Q: The target is the ribonuclease P protein component from Candidatus Borkfalkia: MYTRLKKNNEFQRLFTRGKKCFSPALIILYMPSDRMRLGVCVSKKHGKSVRRNRIKRLLREAFRRECPLFPRGYSVILIPKQAEEYSLSAFEKSLHSAMTREGLLK

The starting antibody Fv is: VH: QVQLQESGAEVMKPGASVKISCKATGYTDAVQITEWVKQRPGHGLEWIGEIWEDFGFVYYNEKFKGKATFTADTSSNTAYMQLSSLTSEDSAVYYCARLVNEDIYWGQGTTLTVSS VL: DIELTQSPATLSVTPGDSVSLSCRASQSVSKHLHWYQQKSHESPRLLIKYASESASGIPSRFSGSGSGTDFTLSINSVETEDFGMYFCQQINTSPYTFGGGTKLEIK

Structure prediction before any mutation:
């Protein structure tokens, strides 16, 4: 279970002080936190509002599925890379791959 | 092939300001991150900061706050660094670098000479 | 700021020798450390990312190891094109500081 990042200063903190990790479909920013928190950032280059909202929903669902596997609380921002099509399975795989590399698995 | 082209060498007087550009070609991505680095003989490489162009987030190394200002024109794939209130300490080669798919690509460098 | 101490400052070798360059951090940077090569009058080139992963197009004679505070760049059988400066950079904690460099020169 996770809460959403809402305030600009929460995003700014992760962009400046979080660790950066790259994966095939995602850029991931993270830092330790007292509980799991998620922000999603989607650029206007990803598409119009309806498309961006669909991408955000996919990112949140991918995070929801991987959230129990984290060894402790983290604040996380997910940022999708450019793609022709966006899928839950690609985001989920990319997130898991990043977690493995960074040692963020139980 | 990713290439970063910086603006040409500059000779400036103390107290002036200069704007260095960094244009990227050879890739497209929805998210662009540009970092800036200063190099002087005897002082090595110094990280100035970075800009997340698409989201408007910038981070400046404390040593360069008030000295450096980052902007970008995402439509032209160009990042900018302005250096203000120039002194002889600002004479250096300035590099831009971009993070692309876990690799880092560098511009050719911009030599700045501040002549008293 | 995290300090990175590189040693030796200069390393004189003959082509064909194998060498190791050291980078030590003032506090743990996990595996968030990059190695760069900079030849005379050129910009830096990324060699090794995240302590041990080869960057795109880098010859296999370059390898990296280490975690935490102690890191090593190894060059197996130095070639004439390898002479120049080598820098480490930590990317764990902003500001992302660089080491002072090791000059690899021909003996």
């Amino acid at each position: 279970m996770y809460t959403r990042l809402k305030k600009n200063n929460e995003f700014q903190r992760l962009f400046t002080r979080g660790k950066k990790c790259f994966s095939p479909a995602l850029i991931i920013l993270y830092m330790p936190s007292d509980r799991m928190r998620l922000g999603v950032c989607v650029s206007k280059k990803h598409g119009k509002s309806v498309r961006r909202n669909r991408i955000k929903r996919l990112l949140r669902e991918a995070f929801r599925r991987e959230c129990p596997l984290f060894p402790r609380g983290y604040s996380v921002i997910l940022i999708p890379k450019q793609a022709e099509e966006y899928s839950l399975s690609a985001f989920e795989k990319s997130l898991h791959s990043a977690m493995t590399r960074e040692g963020l698995l139980k | 092939q990713v290439q970063l082209q910086e603006s040409g060498a500059e000779v400036m007087k103390p107290g002036a300001s200069v704007k260095i550009s960094c244009k990227a070609t050879g890739y497209t991505d929805a998210v662009q991150i540009t970092e800036w680095v200063k190099q002087r003989p005897g002082h090595g490489l110094e990280w100035i900061g970075e800009i997340w162009e698409d989201f408007g987030f910038v981070y400046y190394n404390e040593k360069f706050k008030g000295k450096a200002t980052f902007t970008a024109d995402t439509s032209s794939n160009t990042a900018y660094m302005q250096l203000s209130s120039l002194t002889s300490e600002d004479s250096a080669v300035y590099y831009c670098a971009r993070l692309v798919n876990e690799d880092i690509y560098w511009g050719q460098g911009t030599t700045l000479t501040v002549s008293s | 700021d995290i300090e990175l101490t590189q040693s030796p400052a200069t390393l004189s070798v003959t082509p064909g020798d194998s060498v190791s360059l050291s980078c030590r951090a003032s506090q743990s940077v996990s595996k968030h450390l990059h190695w760069y090569q900079q030849k005379s009058h050129e910009s830096p080139r990324l060699l090794i990312k995240y302590a041990s992963e080869s960057a795109s197009g880098i010859p296999s004679r370059f390898s990296g190891s280490g975690s935490g505070t102690d890191f090593t760049l190894s060059i197996n059988s130095v070639e004439t094109e390898d002479f120049g400066m080598y820098f480490c950079q930590q990317i764990n904690t902003s500001p992302y500081t660089f080491g002072g460099g090791t000059k690899l020169e021909i003996k």

A: Every structure and effect discussed here comes from computational prediction, not measurement.

Q: Numbering sequentially along each chain, with H: for heavy, L: for light and no prefix for the target, what does H:N101D do to binding?

A: It has essentially no predicted effect, so the parent sequence stays. Either side chain in this CDR-H3 position only grazes target K81, although H:D29 now rests against that lysine.

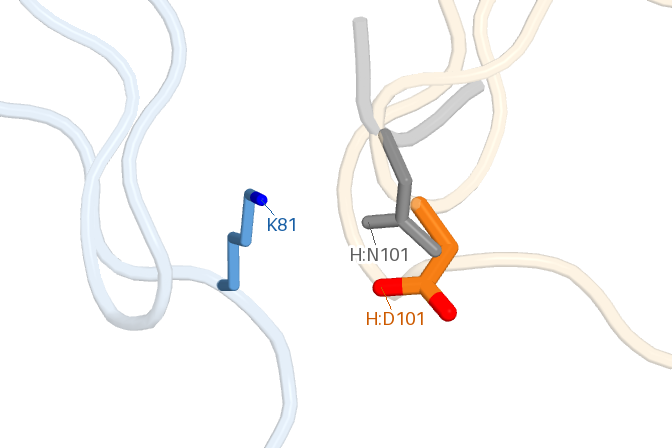
H:N101D beside target K81, with the old side chain gray, the new one orange and the target's residues blue. In every panel, a dashed line is a polar contact in that particular model; some don't hold up in repeat predictions, and the text doesn't count them.

Q: Would you keep the mutant with H:F55W and L:Y96T?

A: Drop it; predicted binding suffers. In CDR-H2, H:F55 lies against target F15, C41, V42, S43 and I79. Tryptophan loses V42 and I79, and the neighboring H:D54 salt bridge to K45 disappears. In CDR-L3, threonine gives up faint contact with G18 and K20. The larger ring may fit poorly, but neither mutation is isolated.

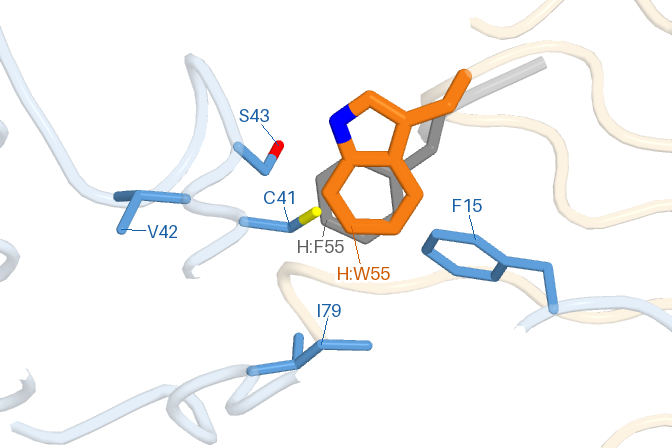
H:F55W with target F15, C41, V42, S43 and I79.

Q: What is the expected outcome of H:E102R?

A: Probably improved binding, and this becomes the parent sequence. The CDR-H3 glutamate touches target F22 and forms a salt bridge with R101. Arginine lies against both, placing like charges together, while L:Y50 loses its hydrogen bond to the K20 backbone. These contacts do not readily explain the gain.

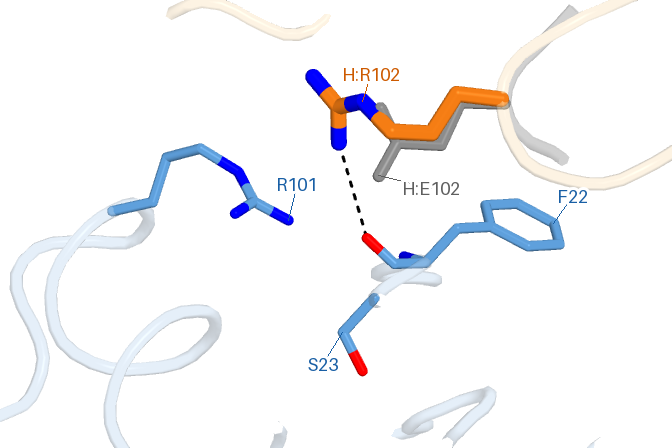
H:E102R with target F22, S23 and R101.

Q: Briefly, how does H:D54R affect binding?

A: It severely impairs predicted binding. The CDR-H2 aspartate pairs with target K45, whereas the mutant cannot be placed reliably. Replacing attraction with repulsion is a plausible cause.

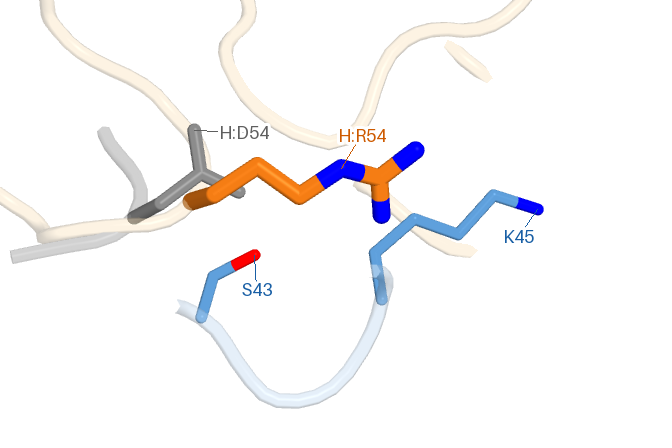
H:D54R with target S43 and K45.

Q: Keep or drop the combination of H:L99V, H:N101R and H:R102V?

A: Drop it; modelled binding weakens. Within CDR-H3, H:V99 retains target F22 but loses K20, H:R101 still hydrogen-bonds to K81, now through backbone, and H:V102 trades F22 and R101 for S23. New light-chain contacts, including a salt bridge from L:E53 to target R101, apparently fail to compensate. No single mutation can be blamed.

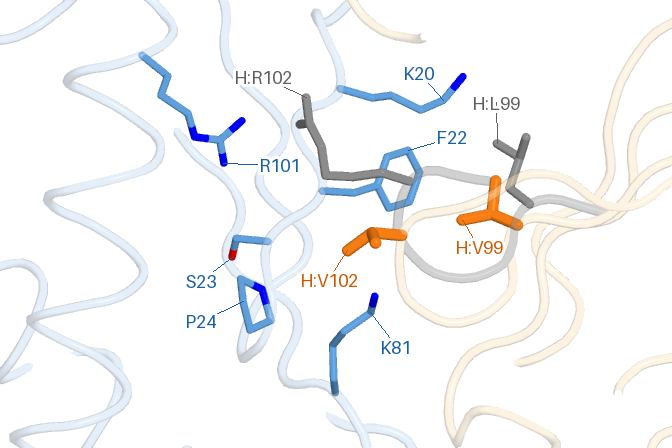
H:R102V and H:L99V with target K20, F22, S23 and R101.

Q: What should we expect from H:E50R with H:F55M?

A: Probably much weaker binding, with no dependable complex to inspect. In the parent sequence, H:E50 in CDR-H2 pairs with target K20, and H:F55 covers the patch around F15 and I79. Charge reversal, loss of the ring, or both could be responsible.

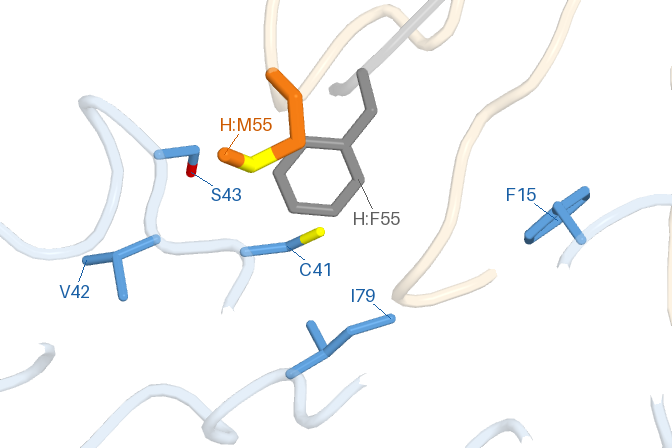
H:F55M with target F15, C41, V42, S43 and I79.

Q: In short, H:V31K and binding?

A: It is predicted to fall sharply, and the binding position becomes uncertain. This CDR-H1 valine sits against target I27 and I79, hydrophobic neighbors that probably accommodate a long, charged lysine poorly.

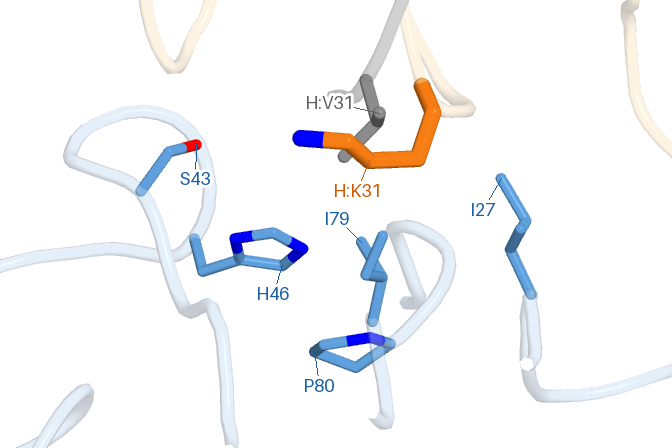
H:V31K with target I27, S43, H46, I79 and P80.

Q: Would you keep H:V58A together with H:N101D?

A: Either way; computed binding hardly shifts, so the parent sequence stands. Alanine in CDR-H2 loses valine's backbone hydrogen bond to target Q12, while aspartate turns a hydrogen bond with K81 into a salt bridge. The effects may be small or may cancel.

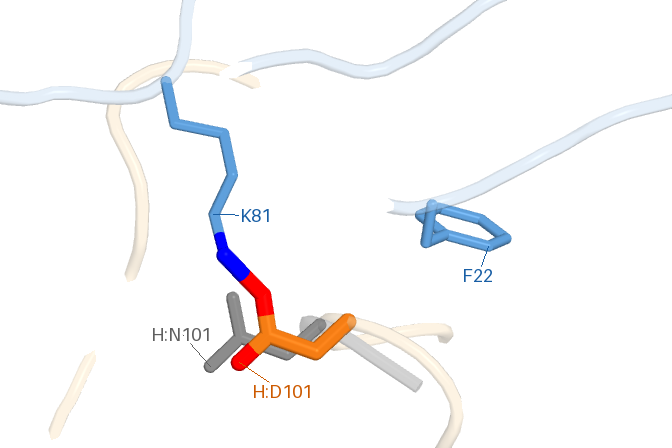
H:N101D with target F22 and K81.

Q: What is the likely result of L:S94D?

A: A large drop in predicted binding. The CDR-L3 serine hydrogen-bonds to the backbone of target T16, while aspartate finds no lasting partner, perhaps because it lacks a hydroxyl to donate that bond. The heavy chain is affected too: H:Y59 gains contact with F15 and K20, but H:V31 and H:W52 lose I79, and H:F55 loses V42.

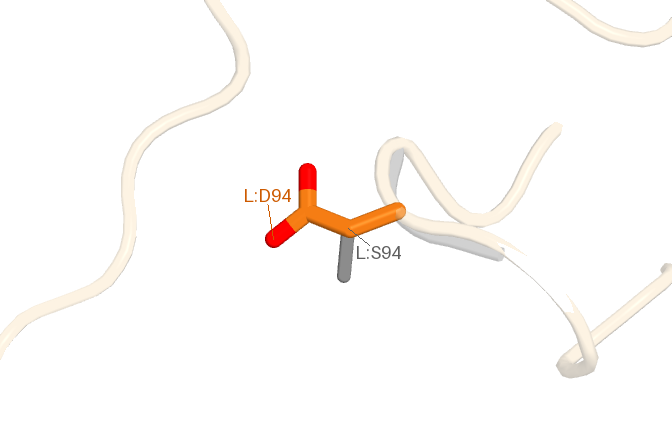
L:S94D, with the old binder laid onto the new pose and no target residue near enough to draw.

Q: What do H:F57Y and L:S94T do to binding?

A: They improve it in the prediction, and both enter the parent sequence. Tyrosine in CDR-H2 preserves the ring's contacts with target F11, Q12 and F15 and adds a hydrogen bond to N8. Threonine, which has a hydroxyl like serine, keeps the bond to the T16 backbone. Meanwhile, H:R102 leaves F22. The N8 bond may help, but the credit belongs to the pair.

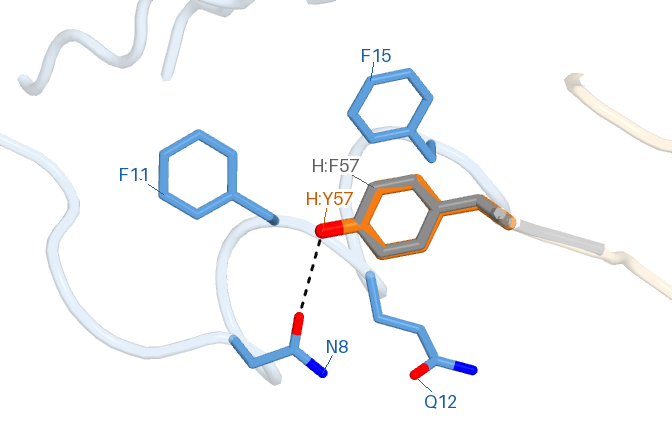
H:F57Y with target N8, F11, Q12 and F15.

Q: On this parent sequence, is H:N101D worth keeping?

A: It makes little difference to expected binding and is not carried forward. The hydrogen bond to target K81 again becomes a salt bridge, while L:N92 loses contact with K19. A new charge pair need not bring a net gain.

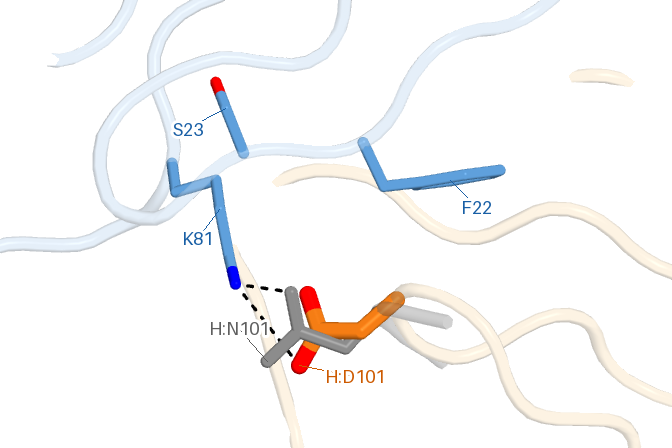
H:N101D with target F22, S23 and K81.

Q: What is expected of H:A30Y, H:D54Y and L:Y50F together?

A: Probably greatly diminished binding, without a trustworthy pose. Beforehand, H:A30 in CDR-H1 makes a backbone hydrogen bond to target S43 and nestles against H46 and Q82, H:D54 pairs with K45, and L:Y50 in CDR-L2 merely brushes F22. The bulky tyrosines may crowd the region around K45 while removing its acidic partner, though the causes cannot be separated.

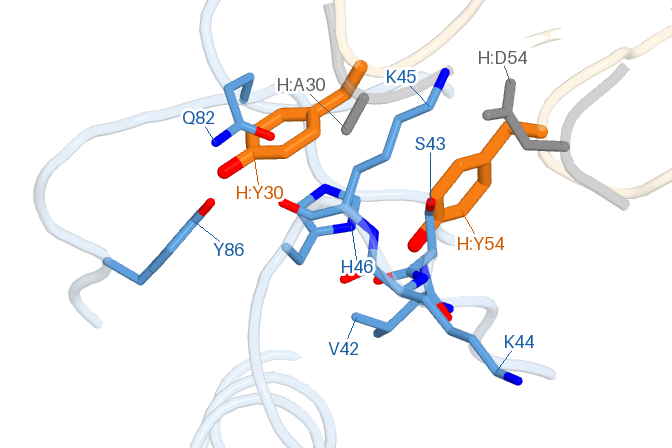
H:A30Y and H:D54Y, laid onto the earlier design's pose, near target S43, K45, H46 and Q82.

Q: Briefly, how does binding respond to H:D54E, H:N101D and L:H32R?

A: It is predicted to improve, making this the parent sequence. The longer H:E54 keeps the salt bridge to target K45 and adds packing against S43 and K45, while H:D101 pairs with K81. In CDR-L1, arginine replaces histidine's hydrogen bond to target E102 with a salt bridge, lies along K19 and hydrogen-bonds to the K20 backbone. H:D29 and H:I33 also gain contacts. Since H:N101D alone changes little, the benefit probably involves one or both of the other mutations.

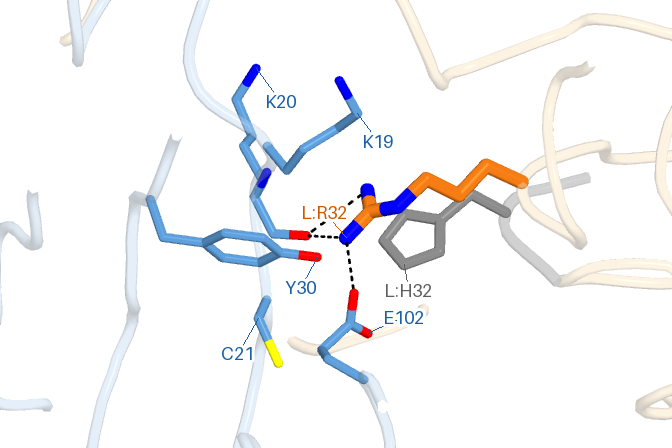
L:H32R with target K19, K20, C21, Y30 and E102.

Q: Would you keep or drop a mutant carrying H:D29F, H:I33Y and H:E54Q?

A: Drop it; computed binding declines. In CDR-H1, phenylalanine gives up aspartate's hold on target K81 and Q82 and only skims K45, while tyrosine keeps K20 but loses F22. Glutamine still touches S43 but cannot form the K45 salt bridge. Elsewhere, H:F55 loses V42, and H:R102 ends up near the positive K81. Any of these changes could contribute.

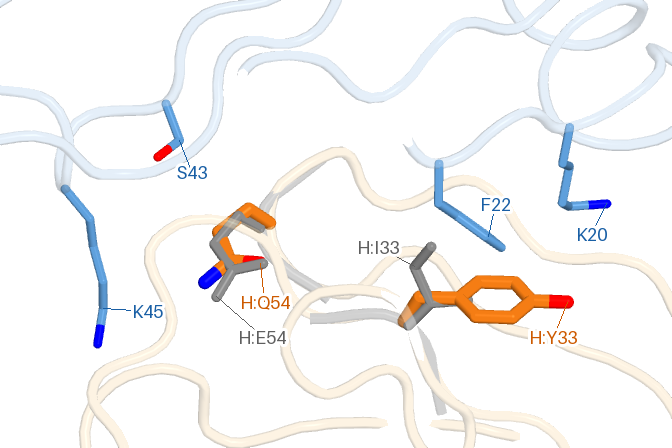
H:E54Q and H:I33Y with target K20, F22, S43 and K45.

Q: What outcome is expected for H:V58A with H:L99E?

A: Probably unchanged binding, so neither is adopted. Alanine again loses the backbone bond to target Q12. Glutamate maintains leucine's contacts with K20 and F22 and adds a salt bridge to K20, suggesting that this position need not be strictly hydrophobic.

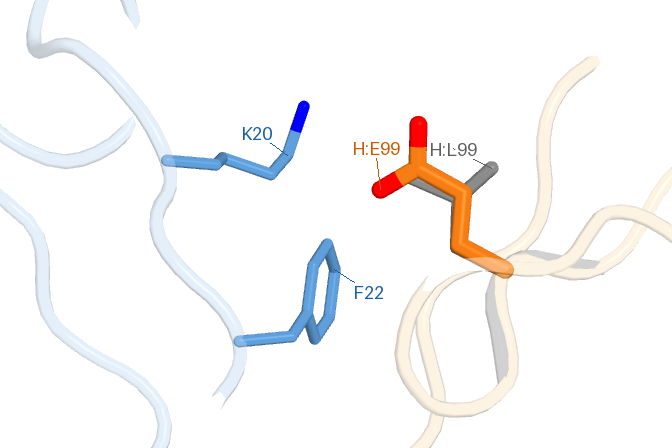
H:L99E with target K20 and F22.

Q: And the effect of L:Y96L on binding?

A: Next to none is predicted, and the parent sequence stays. The CDR-L3 tyrosine hydrogen-bonds to target K20, whereas leucine makes no consistent contact. That bond seems dispensable, perhaps because K20 has other partners.

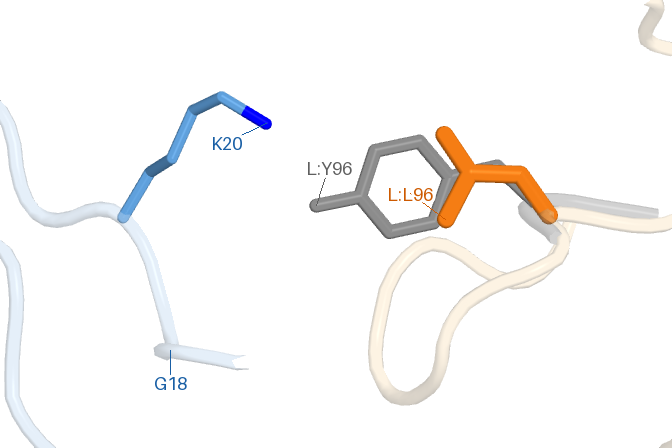
L:Y96L with target G18 and K20.

Q: Would you keep H:Y27F, H:Y57N and H:L99M as a set?

A: Either way; modelled binding is about level, so they are left out. Neither ring at H:27 in CDR-H1 steadily engages the target, and methionine preserves leucine's contacts with K20 and F22. Asparagine loses N8 and F11 but keeps F15 and hydrogen-bonds to Q12. H:D29 also lets go of K81 and Q82, which suggests those contacts are not essential.

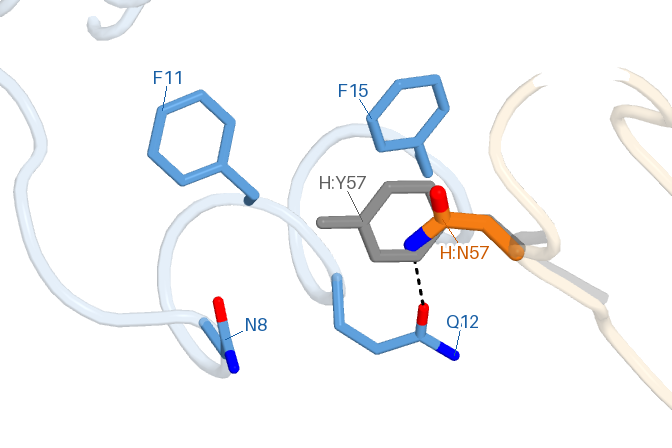
H:Y57N with target N8, F11, Q12 and F15.

Q: Which design comes out best overall?

A: The one carrying H:D54E, H:F57Y, H:N101D, H:E102R, L:H32R and L:S94T. It is predicted to bind far better than the start, with a confidently modelled interface. Its sequence is: VH: QVQLQESGAEVMKPGASVKISCKATGYTDAVQITEWVKQRPGHGLEWIGEIWEEFGYVYYNEKFKGKATFTADTSSNTAYMQLSSLTSEDSAVYYCARLVDRDIYWGQGTTLTVSS VL: DIELTQSPATLSVTPGDSVSLSCRASQSVSKRLHWYQQKSHESPRLLIKYASESASGIPSRFSGSGSGTDFTLSINSVETEDFGMYFCQQINTTPYTFGGGTKLEIK

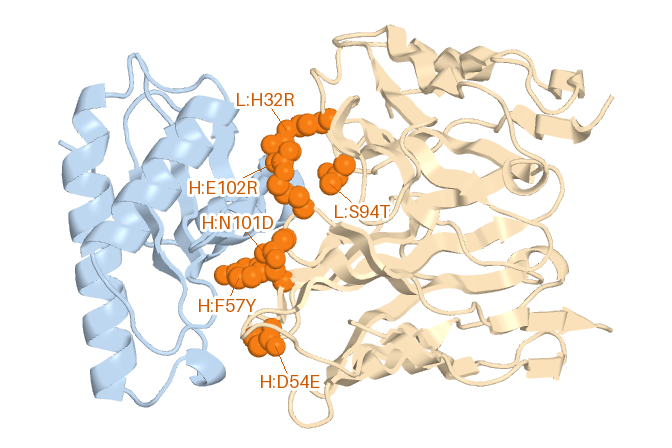
The whole final complex, with the target pale blue, the binder pale orange and side chains that differ from the start as orange spheres.

Q: What does this target want from a binder?

A: The predictions favor a hydrophobic center, with compact H:V31 and aromatic H:W52 and H:F55 covering target F15, I27 and I79. Around it, they favor acids at H:50 and H:54 facing K20 and K45, and a small hydroxyl side chain at L:94 for the T16 backbone. Tyrosine at H:57, reaching N8, and arginine at L:32, reaching target E102, each belong to a favorable combination. Arginine at H:102 helps on its own despite nearby target R101, so charge matching is not the whole story. H:58, H:99 and L:96 appear more tolerant, and H:101 accepts asparagine or aspartate.

The predictions argue most directly against lysine at H:31, arginine at H:54 and aspartate at L:94. With less certainty, because those mutations come in groups, they also discourage replacing H:F55, putting a bulky residue at H:30, reversing the charge at H:50 or neutralizing the acid at H:54.